# A nanobody against bacterial acylphosphatase, variant by variant

The starting design is a 117-residue nanobody that sits against a bacterial acylphosphatase, using framework residues as well as its CDRs.

Target sequence: MNANAHVTIRIRGRVQGVLFRHAAKREAETLGITGFVRNESDGSVYIEAEGKRDALRTFTDWCRKGPMFARVDSVEIRNGTIKHFPDFRAS

Starting nanobody: QLQLVESGGGLVQAGGSMRLSCAASGSLKTIALGWHRQAPGKQRELVALIPGPKTLYDDSVKGRFTISRDNTKNTVYLQMNSLKVEDTAVYYCARVAMIRGERELYWGQGTQVTVSS

Structure prediction before any mutation:
């Protein structure tokens, strides 16, 4: 199977209330990435993303900057197990 | 420094419409702006954003609010339709600047929008 992967991404900073989830969904859909994004009660943004390795690299690079009104202070990325998400959902 | 002044707020009944204006003291060409709101007891949150080629909206206002820009008047607008009591907030216009490699927000003084049932 050619190279779908799963990553978890935790993003910290001024990242809630800046349309991060909407922008992430748009970016993921453009790249053919499936998964989800949500706000966490600790102020972080949490993402699980599945797709081709090149697409995931582009997506995680985007996460390090975020949408224009975000200030991203850190991004933690971990490899995970494929879960076969059917689409990318913002919640 | 570029200054932003919001206007157009006030009292409106639920289901009504209102247009907010964000007037700038200089050119808005190539500047990203956003409308934010702060409801009582809540943090300030971005509801609409106008960067160069694309607009973004929070899901709670999508389809009801429209952001637009008139560069000849140095003004950004927020058209708010189908207003709900939950839209009650102080509305702020903001822009982003890069200061020592960091994104920093600059705010107007805000305009109160109150939606009565």
């Amino acid at each position: 199977m050619n190279a779908n992967a799963h990553v978890t991404i935790r993003i910290r900073g001024r990242v809630q209330g800046v349309l991060f989830r909407h922008a992430a969904k748009r970016e993921a859909e453009t790249l053919g990435i499936t998964g989800f994004v949500r706000n966490e009660s600790d102020g972080s943004v949490y993402i699980e993303a599945e797709g081709k390795r090149d697409a995931l690299r582009t997506f995680t690079d985007w996460c390090r900057k975020g949408p224009m009104f975000a200030r991203v202070d850190s991004v933690e990325i971990r490899n995970g197990t494929i879960k076969h998400f059917p689409d990318f959902r913002a919640s | 420094q570029l200054q932003l002044v919001e206007s157009g707020g006030g009292l409106v009944q639920a289901g009504g419409s209102m247009r907010l204006s964000c007037a700038a003291s200089g050119s808005l060409k190539t500047i990203a702006l956003g409308w934010h709101r702060q409801a009582p007891g809540k943090q300030r949150e971005l509801v609409a954003l106008i960067p160069g080629p694309k607009t973004l909206y929070d899901d709670s206002v999508k389809g009801r609010f429209t952001i637009s820009r008139d560069n000849t008047k140095n003004t950004v607008y927020l058209q708010m339709n189908s207003l709900k009591v939950e839209d009650t907030a102080v509305y702020y216009c903001a822009r982003v600047a890069m200061i020592r490699g960091e994104r920093e927000l600059y705010w107007g003084q805000g305009t109160q929008v109150t939606v009565s049932s």

Numbering is sequential along each chain, with no antibody scheme applied. The structures are computed, and so are all the effects on binding; nothing is measured.

Binder residues A32, H36, L49, V96 and L105 gather around the target loop carrying M68 and F69, while binder R103 hydrogen-bonds to that loop's backbone. Framework L46 makes a main-chain hydrogen bond with target G17 and rests against V18, L19 and F69. From CDR2, T55 and L56 meet the helical target residue R26, and D58 lies against target L19.

## L49F

Binder L49, in CDR2, rests against target F69 and becomes phenylalanine. What L49F does, basically, is leave predicted binding about as it was. The ring keeps F69 and also reaches target M68, but the added contact brings no evident benefit. The starting design remains the parent, the best design so far on which each variant is built.

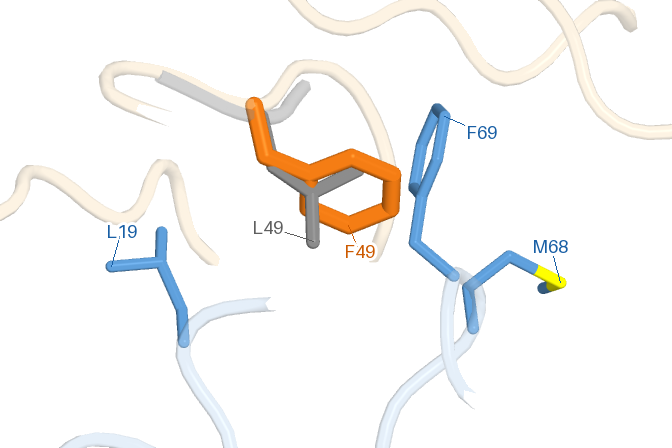
L49F is shown with the old side chain in gray, the new one in orange and target L19, M68 and F69 in blue. Dashes in these pictures mark polar contacts in a single prediction; some don't hold up in repeat predictions, and the text doesn't count them.

## Y57T and V96F

Binder Y57 in CDR2 grazes target L19 and H22, and V96 in CDR3 sits against target M68 and F69. Computationally, the binder carrying Y57T and V96F binds less favorably than the parent, which stays. It has no reliable pose to inspect. Phenylalanine may crowd the target loop, but the two substitutions cannot be separated here.

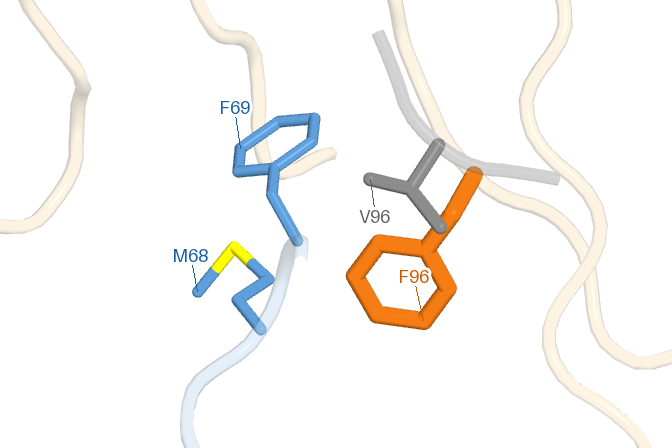
V96F is shown beside target M68 and F69.

## Y57V

Here Y57 changes alone, replacing the ring that skims target L19 and H22 with valine. When Y57V is modeled, the complex is destabilized, and the substitution is dropped. The variant's placement is uncertain, and such light contacts do not explain the loss. The tyrosine may help support the binder's own structure.

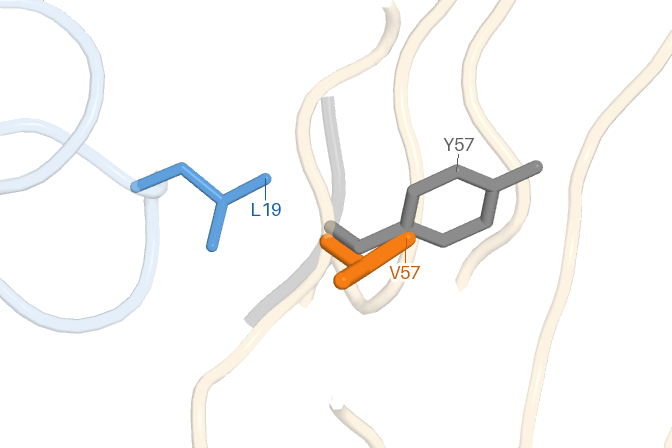
Y57V is shown near target L19.

## R103F

In CDR3, R103 hydrogen-bonds to the backbone of target K65, P67 and A70 and leans on M68. The prediction flags R103F for an affinity loss, so arginine stays. No dependable pose emerges. Phenylalanine has no side-chain donors to offer backbone carbonyls, which is the likely cost.

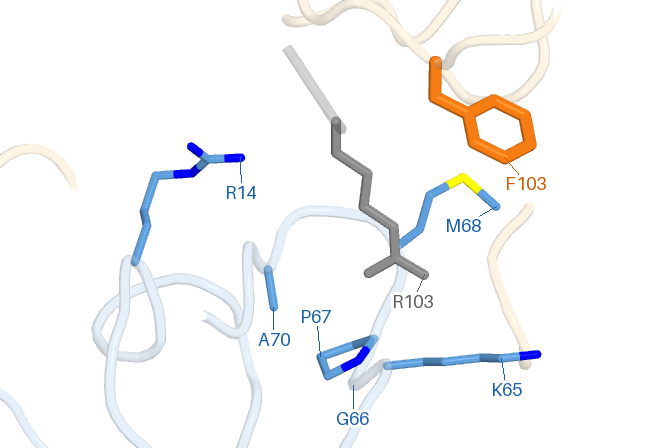
R103F is laid onto the parent's pose, with target R14, K65, G66, P67, M68 and A70.

## R95D

Binder R95, also in CDR3, only brushes target F69, and aspartate reverses its charge. What R95D does is reduce predicted binding, and it is set aside. The binder cannot be placed with confidence. With so little direct contact at stake, I suspect an effect on how the base of CDR3 is held.

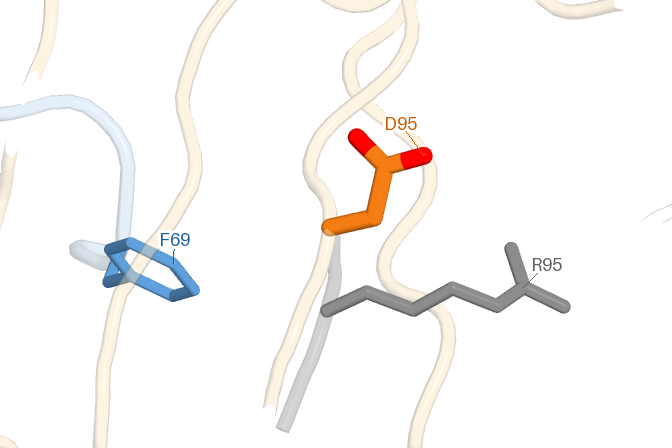
R95D is shown with target F69.

## R103N and L105F

This variant shortens R103, the partner of the target loop's backbone, and enlarges CDR3 residue L105, which lies against target R14 and F69. The binder carrying both is computed to bind less well than the parent, and neither is kept. Its pose is unresolved. Asparagine probably lacks the reach for arginine's hydrogen bonds, though the new ring could also contribute.

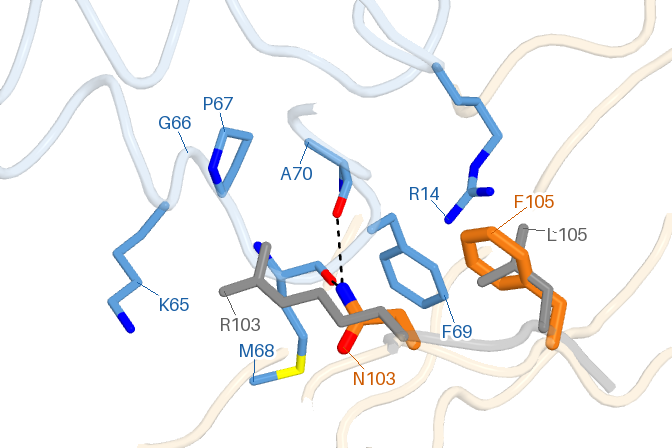
R103N and L105F are shown with target R14 and the stretch from K65 to A70.

## G34W

Binder G34, in CDR1, lies just within reach of target F69, and tryptophan puts the largest side chain where there was none. When G34W is modeled, the complex is less stable, so glycine stays. There is no trustworthy pose, but the indole plausibly takes space that F69 needs.

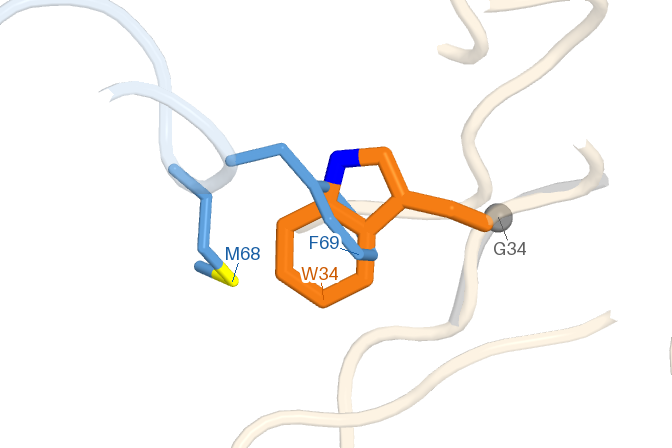
G34W is laid onto the parent's pose beside target M68 and F69.

## L49A

Alanine trims back the CDR2 leucine that contacts target F69. The flag on L49A is little or no change in predicted affinity, and the parent stands. A49 still meets F69, binder A32 and A94 gain contact with that ring, and binder V96 loses target M68. The pocket seems able to resettle, which would explain why both smaller and larger residues are tolerated at 49.

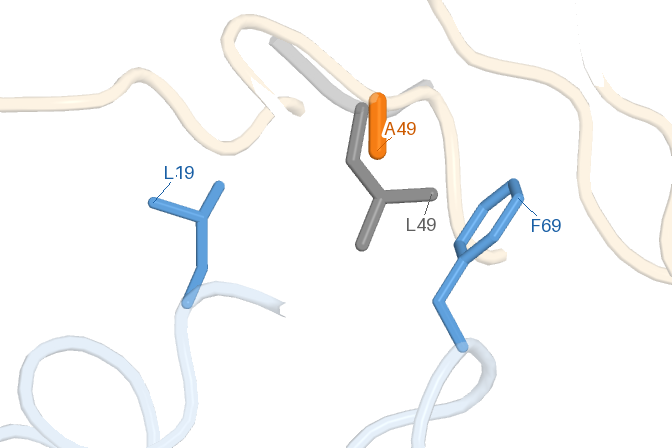
L49A is shown with target L19 and F69.

## V96M and R103W

Methionine replaces V96 next to target M68 and F69, and tryptophan replaces R103 along the same loop's backbone. What the pair does, in the prediction, is weaken binding, and it is not carried forward. The variant finds no convincing pose. An indole is unlikely to reproduce arginine's hydrogen bonds, but the longer residue at 96 may share the blame.

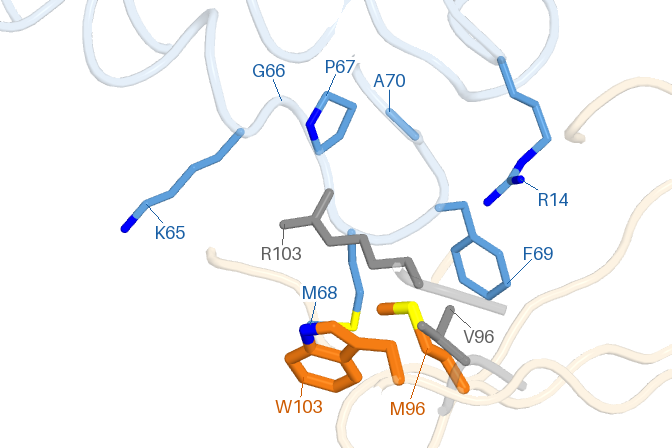
R103W and V96M are laid onto the parent's pose, with target R14 and K65 through A70.

## P51Y and L105I

Binder P51, in CDR2, has no consistent contact with the target, while L105 touches target R14 and F69. Computationally, the binder carrying P51Y and L105I binds far more favorably than the parent, and it becomes the new parent.

Y51 now lies against target M68, and I105 keeps F69 while giving up R14. Binder A94 also gains contact with target F69, and binder R103 settles against target K65. Covering the exposed methionine with an aromatic ring is an attractive explanation, since sulfur and rings pair well, but this variant cannot divide the credit between the substitutions.

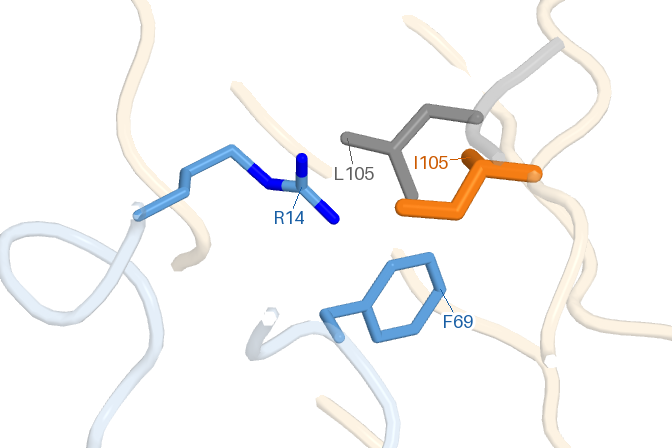
L105I is shown with target R14 and F69.

## V96L and I105L

In this parent, V96 and I105 both contact target F69. Each becomes leucine, which restores the starting residue at 105. When the pair is modeled, the complex is strongly destabilized, so V96 and I105 stay. No reliable pose remains. The wall around F69 may prefer beta-branched side chains, although either substitution could account for the loss.

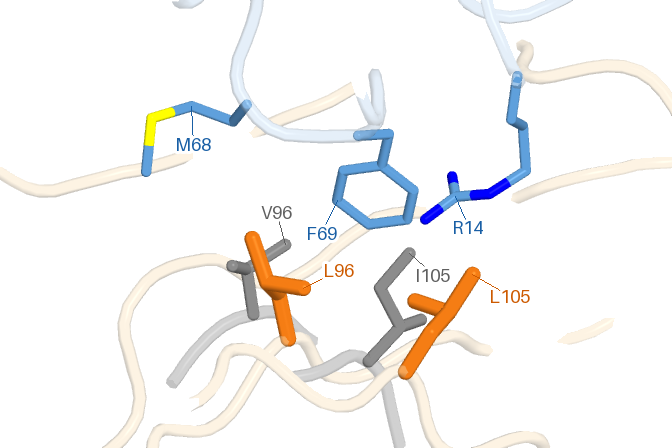
V96L and I105L are shown with target R14, M68 and F69.

## Y51W

The binder tyrosine lying against target M68 becomes tryptophan. The prediction flags Y51W for an affinity gain, and it is carried forward. The partner is still M68, so the likely advantage is that the broader ring covers the methionine more fully.

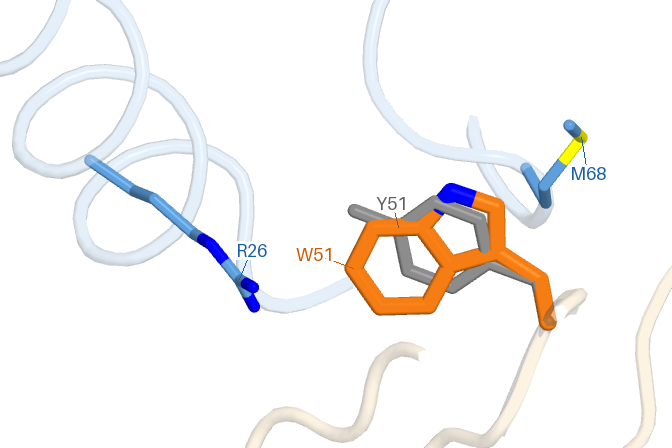
Y51W is shown with target R26 and M68.

## L33S

Binder L33, in CDR1, makes only glancing contact with target F69, and serine is smaller and polar. What L33S does is boost predicted binding, so it joins W51 and I105 in the parent. S33 is just as marginal a neighbor of F69, and the contacts do not explain the gain. A subtle adjustment of CDR1 is one possibility.

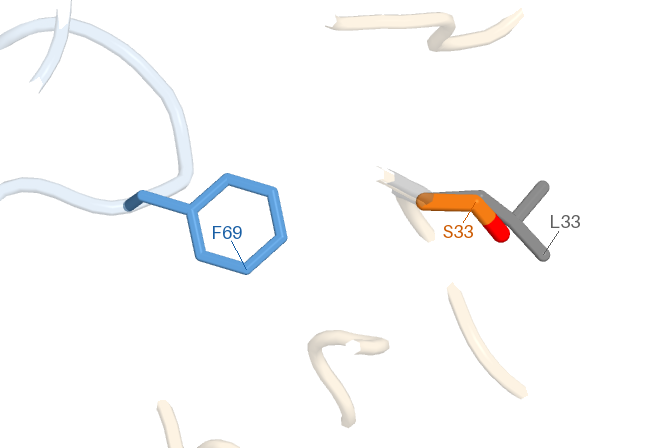
L33S is shown near target F69.

## G34M

Binder G34, at the edge of target F69, now receives a flexible methionine. The binder carrying G34M is computed to bind much less favorably than the parent and is discarded. Its position on the target is uncertain. Together with G34W, this suggests that a large side chain has no room here, whether rigid or flexible.

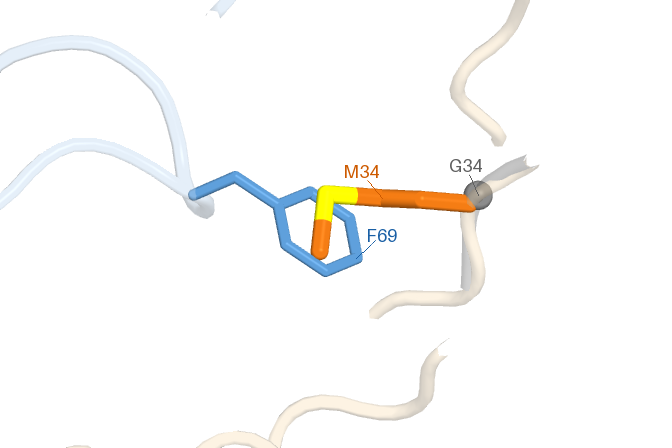
G34M is laid onto the parent's pose beside target F69.

## R103Y

Binder R103 now hydrogen-bonds to the backbone of target K65, G66, P67 and A70, and lies along K65 and M68. When R103Y is modeled, the complex is greatly destabilized, and the parent is retained. The pose is again unresolved. A hydroxyl on a rigid ring is probably a poor replacement for the spread of donors on a guanidinium group.

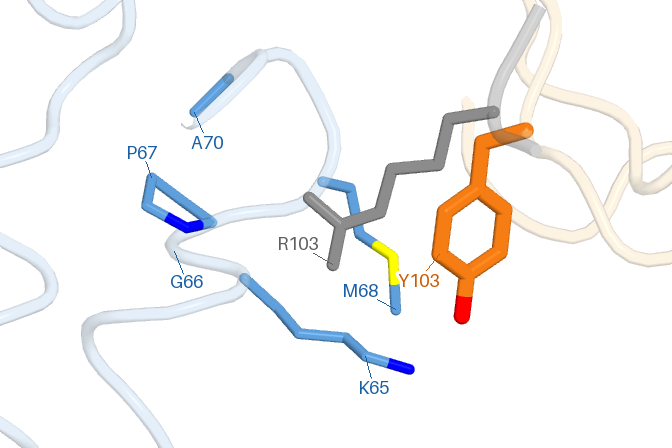
R103Y is laid onto the parent's pose, with target K65, G66, P67, M68 and A70.

## L56Q

In the current parent, CDR2 residue L56 nestles against target L19 and the helical residues H22 and A23. The flag on L56Q is a predicted loss of affinity, so leucine stays. Glutamine keeps L19 and H22 but loses A23, and binder K54 loses its contact with target R26. A polar amide seems less suited to this largely nonpolar patch.

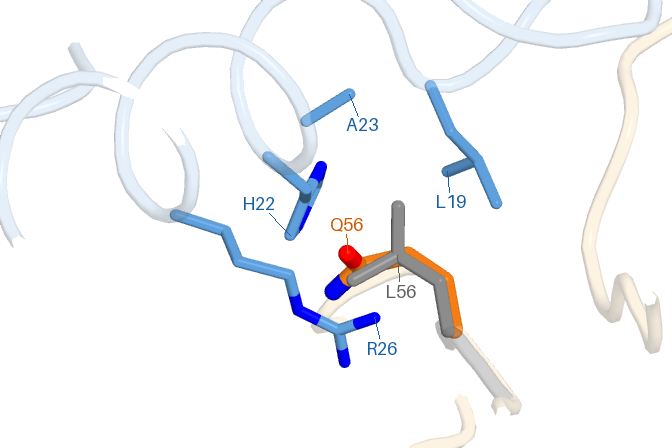
L56Q is shown with target L19, H22, A23 and R26.

## R103N

Asparagine, this time as a single substitution, replaces the arginine that bonds to the backbone of target K65, G66, P67 and A70. What R103N does is cut predicted binding sharply, and it is not kept. N103 makes none of those hydrogen bonds and only grazes target M68. Polarity alone appears insufficient without arginine's length and perhaps its charge.

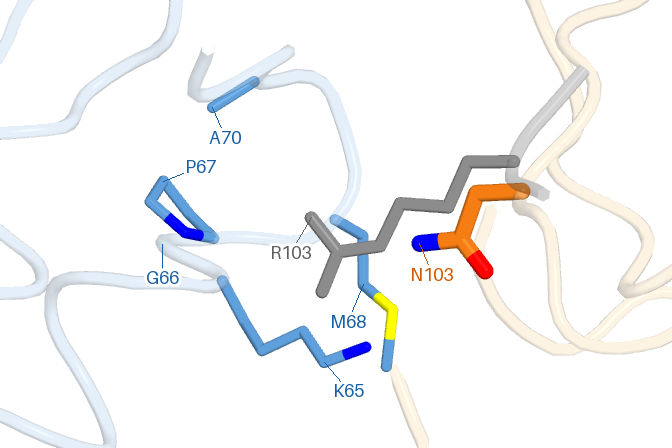
R103N is shown with target K65, G66, P67, M68 and A70.

## W51S

Serine replaces the binder indole that covers target M68. Computationally, the binder carrying W51S binds less favorably than the parent, so tryptophan stays. S51 scarcely reaches M68, and binder K54 no longer contacts target R26. This supports the inference that a broad ring at 51 helps by covering the methionine.

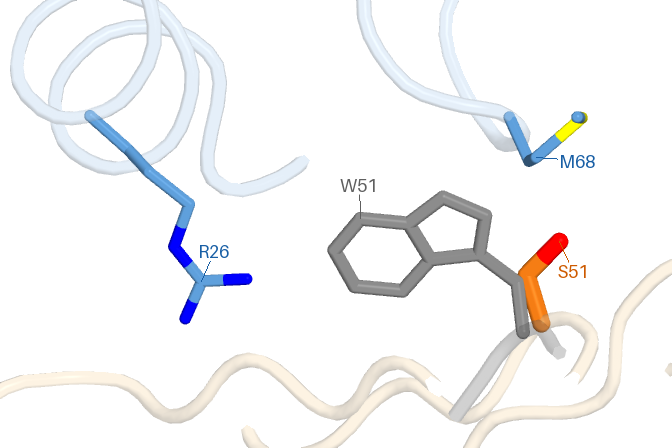
W51S is shown with target R26 and M68.

## The resulting design

The best design overall carries L33S, P51W and L105I relative to the start. It is predicted to bind far better than the starting design, and its interface is modeled with confidence.

Final nanobody: QLQLVESGGGLVQAGGSMRLSCAASGSLKTIASGWHRQAPGKQRELVALIWGPKTLYDDSVKGRFTISRDNTKNTVYLQMNSLKVEDTAVYYCARVAMIRGEREIYWGQGTQVTVSS

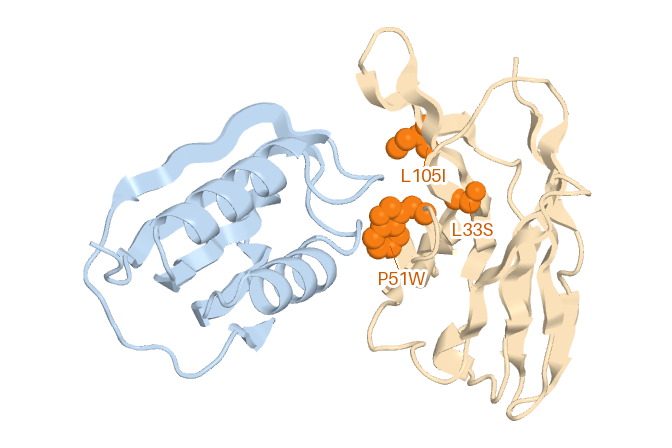
The whole final complex is shown with the target in pale blue, the binder in pale orange and the side chains that differ from the start as orange spheres.

## What this target wants from a binder

The predictions favor a close, mostly nonpolar fit around target M68 and F69. M68 is best served by a broad aromatic at binder position 51, where tryptophan outranks both tyrosine and serine. F69 sits among binder H36, L46, L49, A94, V96 and I105. Valine at 96 and isoleucine at 105 are the favored combination, though neither position is varied alone, while 49 accepts alanine, leucine or phenylalanine about equally.

The backbone of that target loop calls for arginine at binder 103, and every variant replacing it is predicted to bind less well. On the helix side, leucine at 56 is preferred to glutamine against target L19, H22 and A23. The main-chain hydrogen bond from binder L46 to target G17 is present in both the starting and final designs, but its contribution is untested. Serine is favored over leucine at binder 33, for reasons the contacts do not reveal.

The predictions argue against bulk at binder G34 and, less certainly, against enlarging V96. They also favor keeping binder Y57 and R95, where substitutions cost predicted binding even though the original residues hardly touch the target.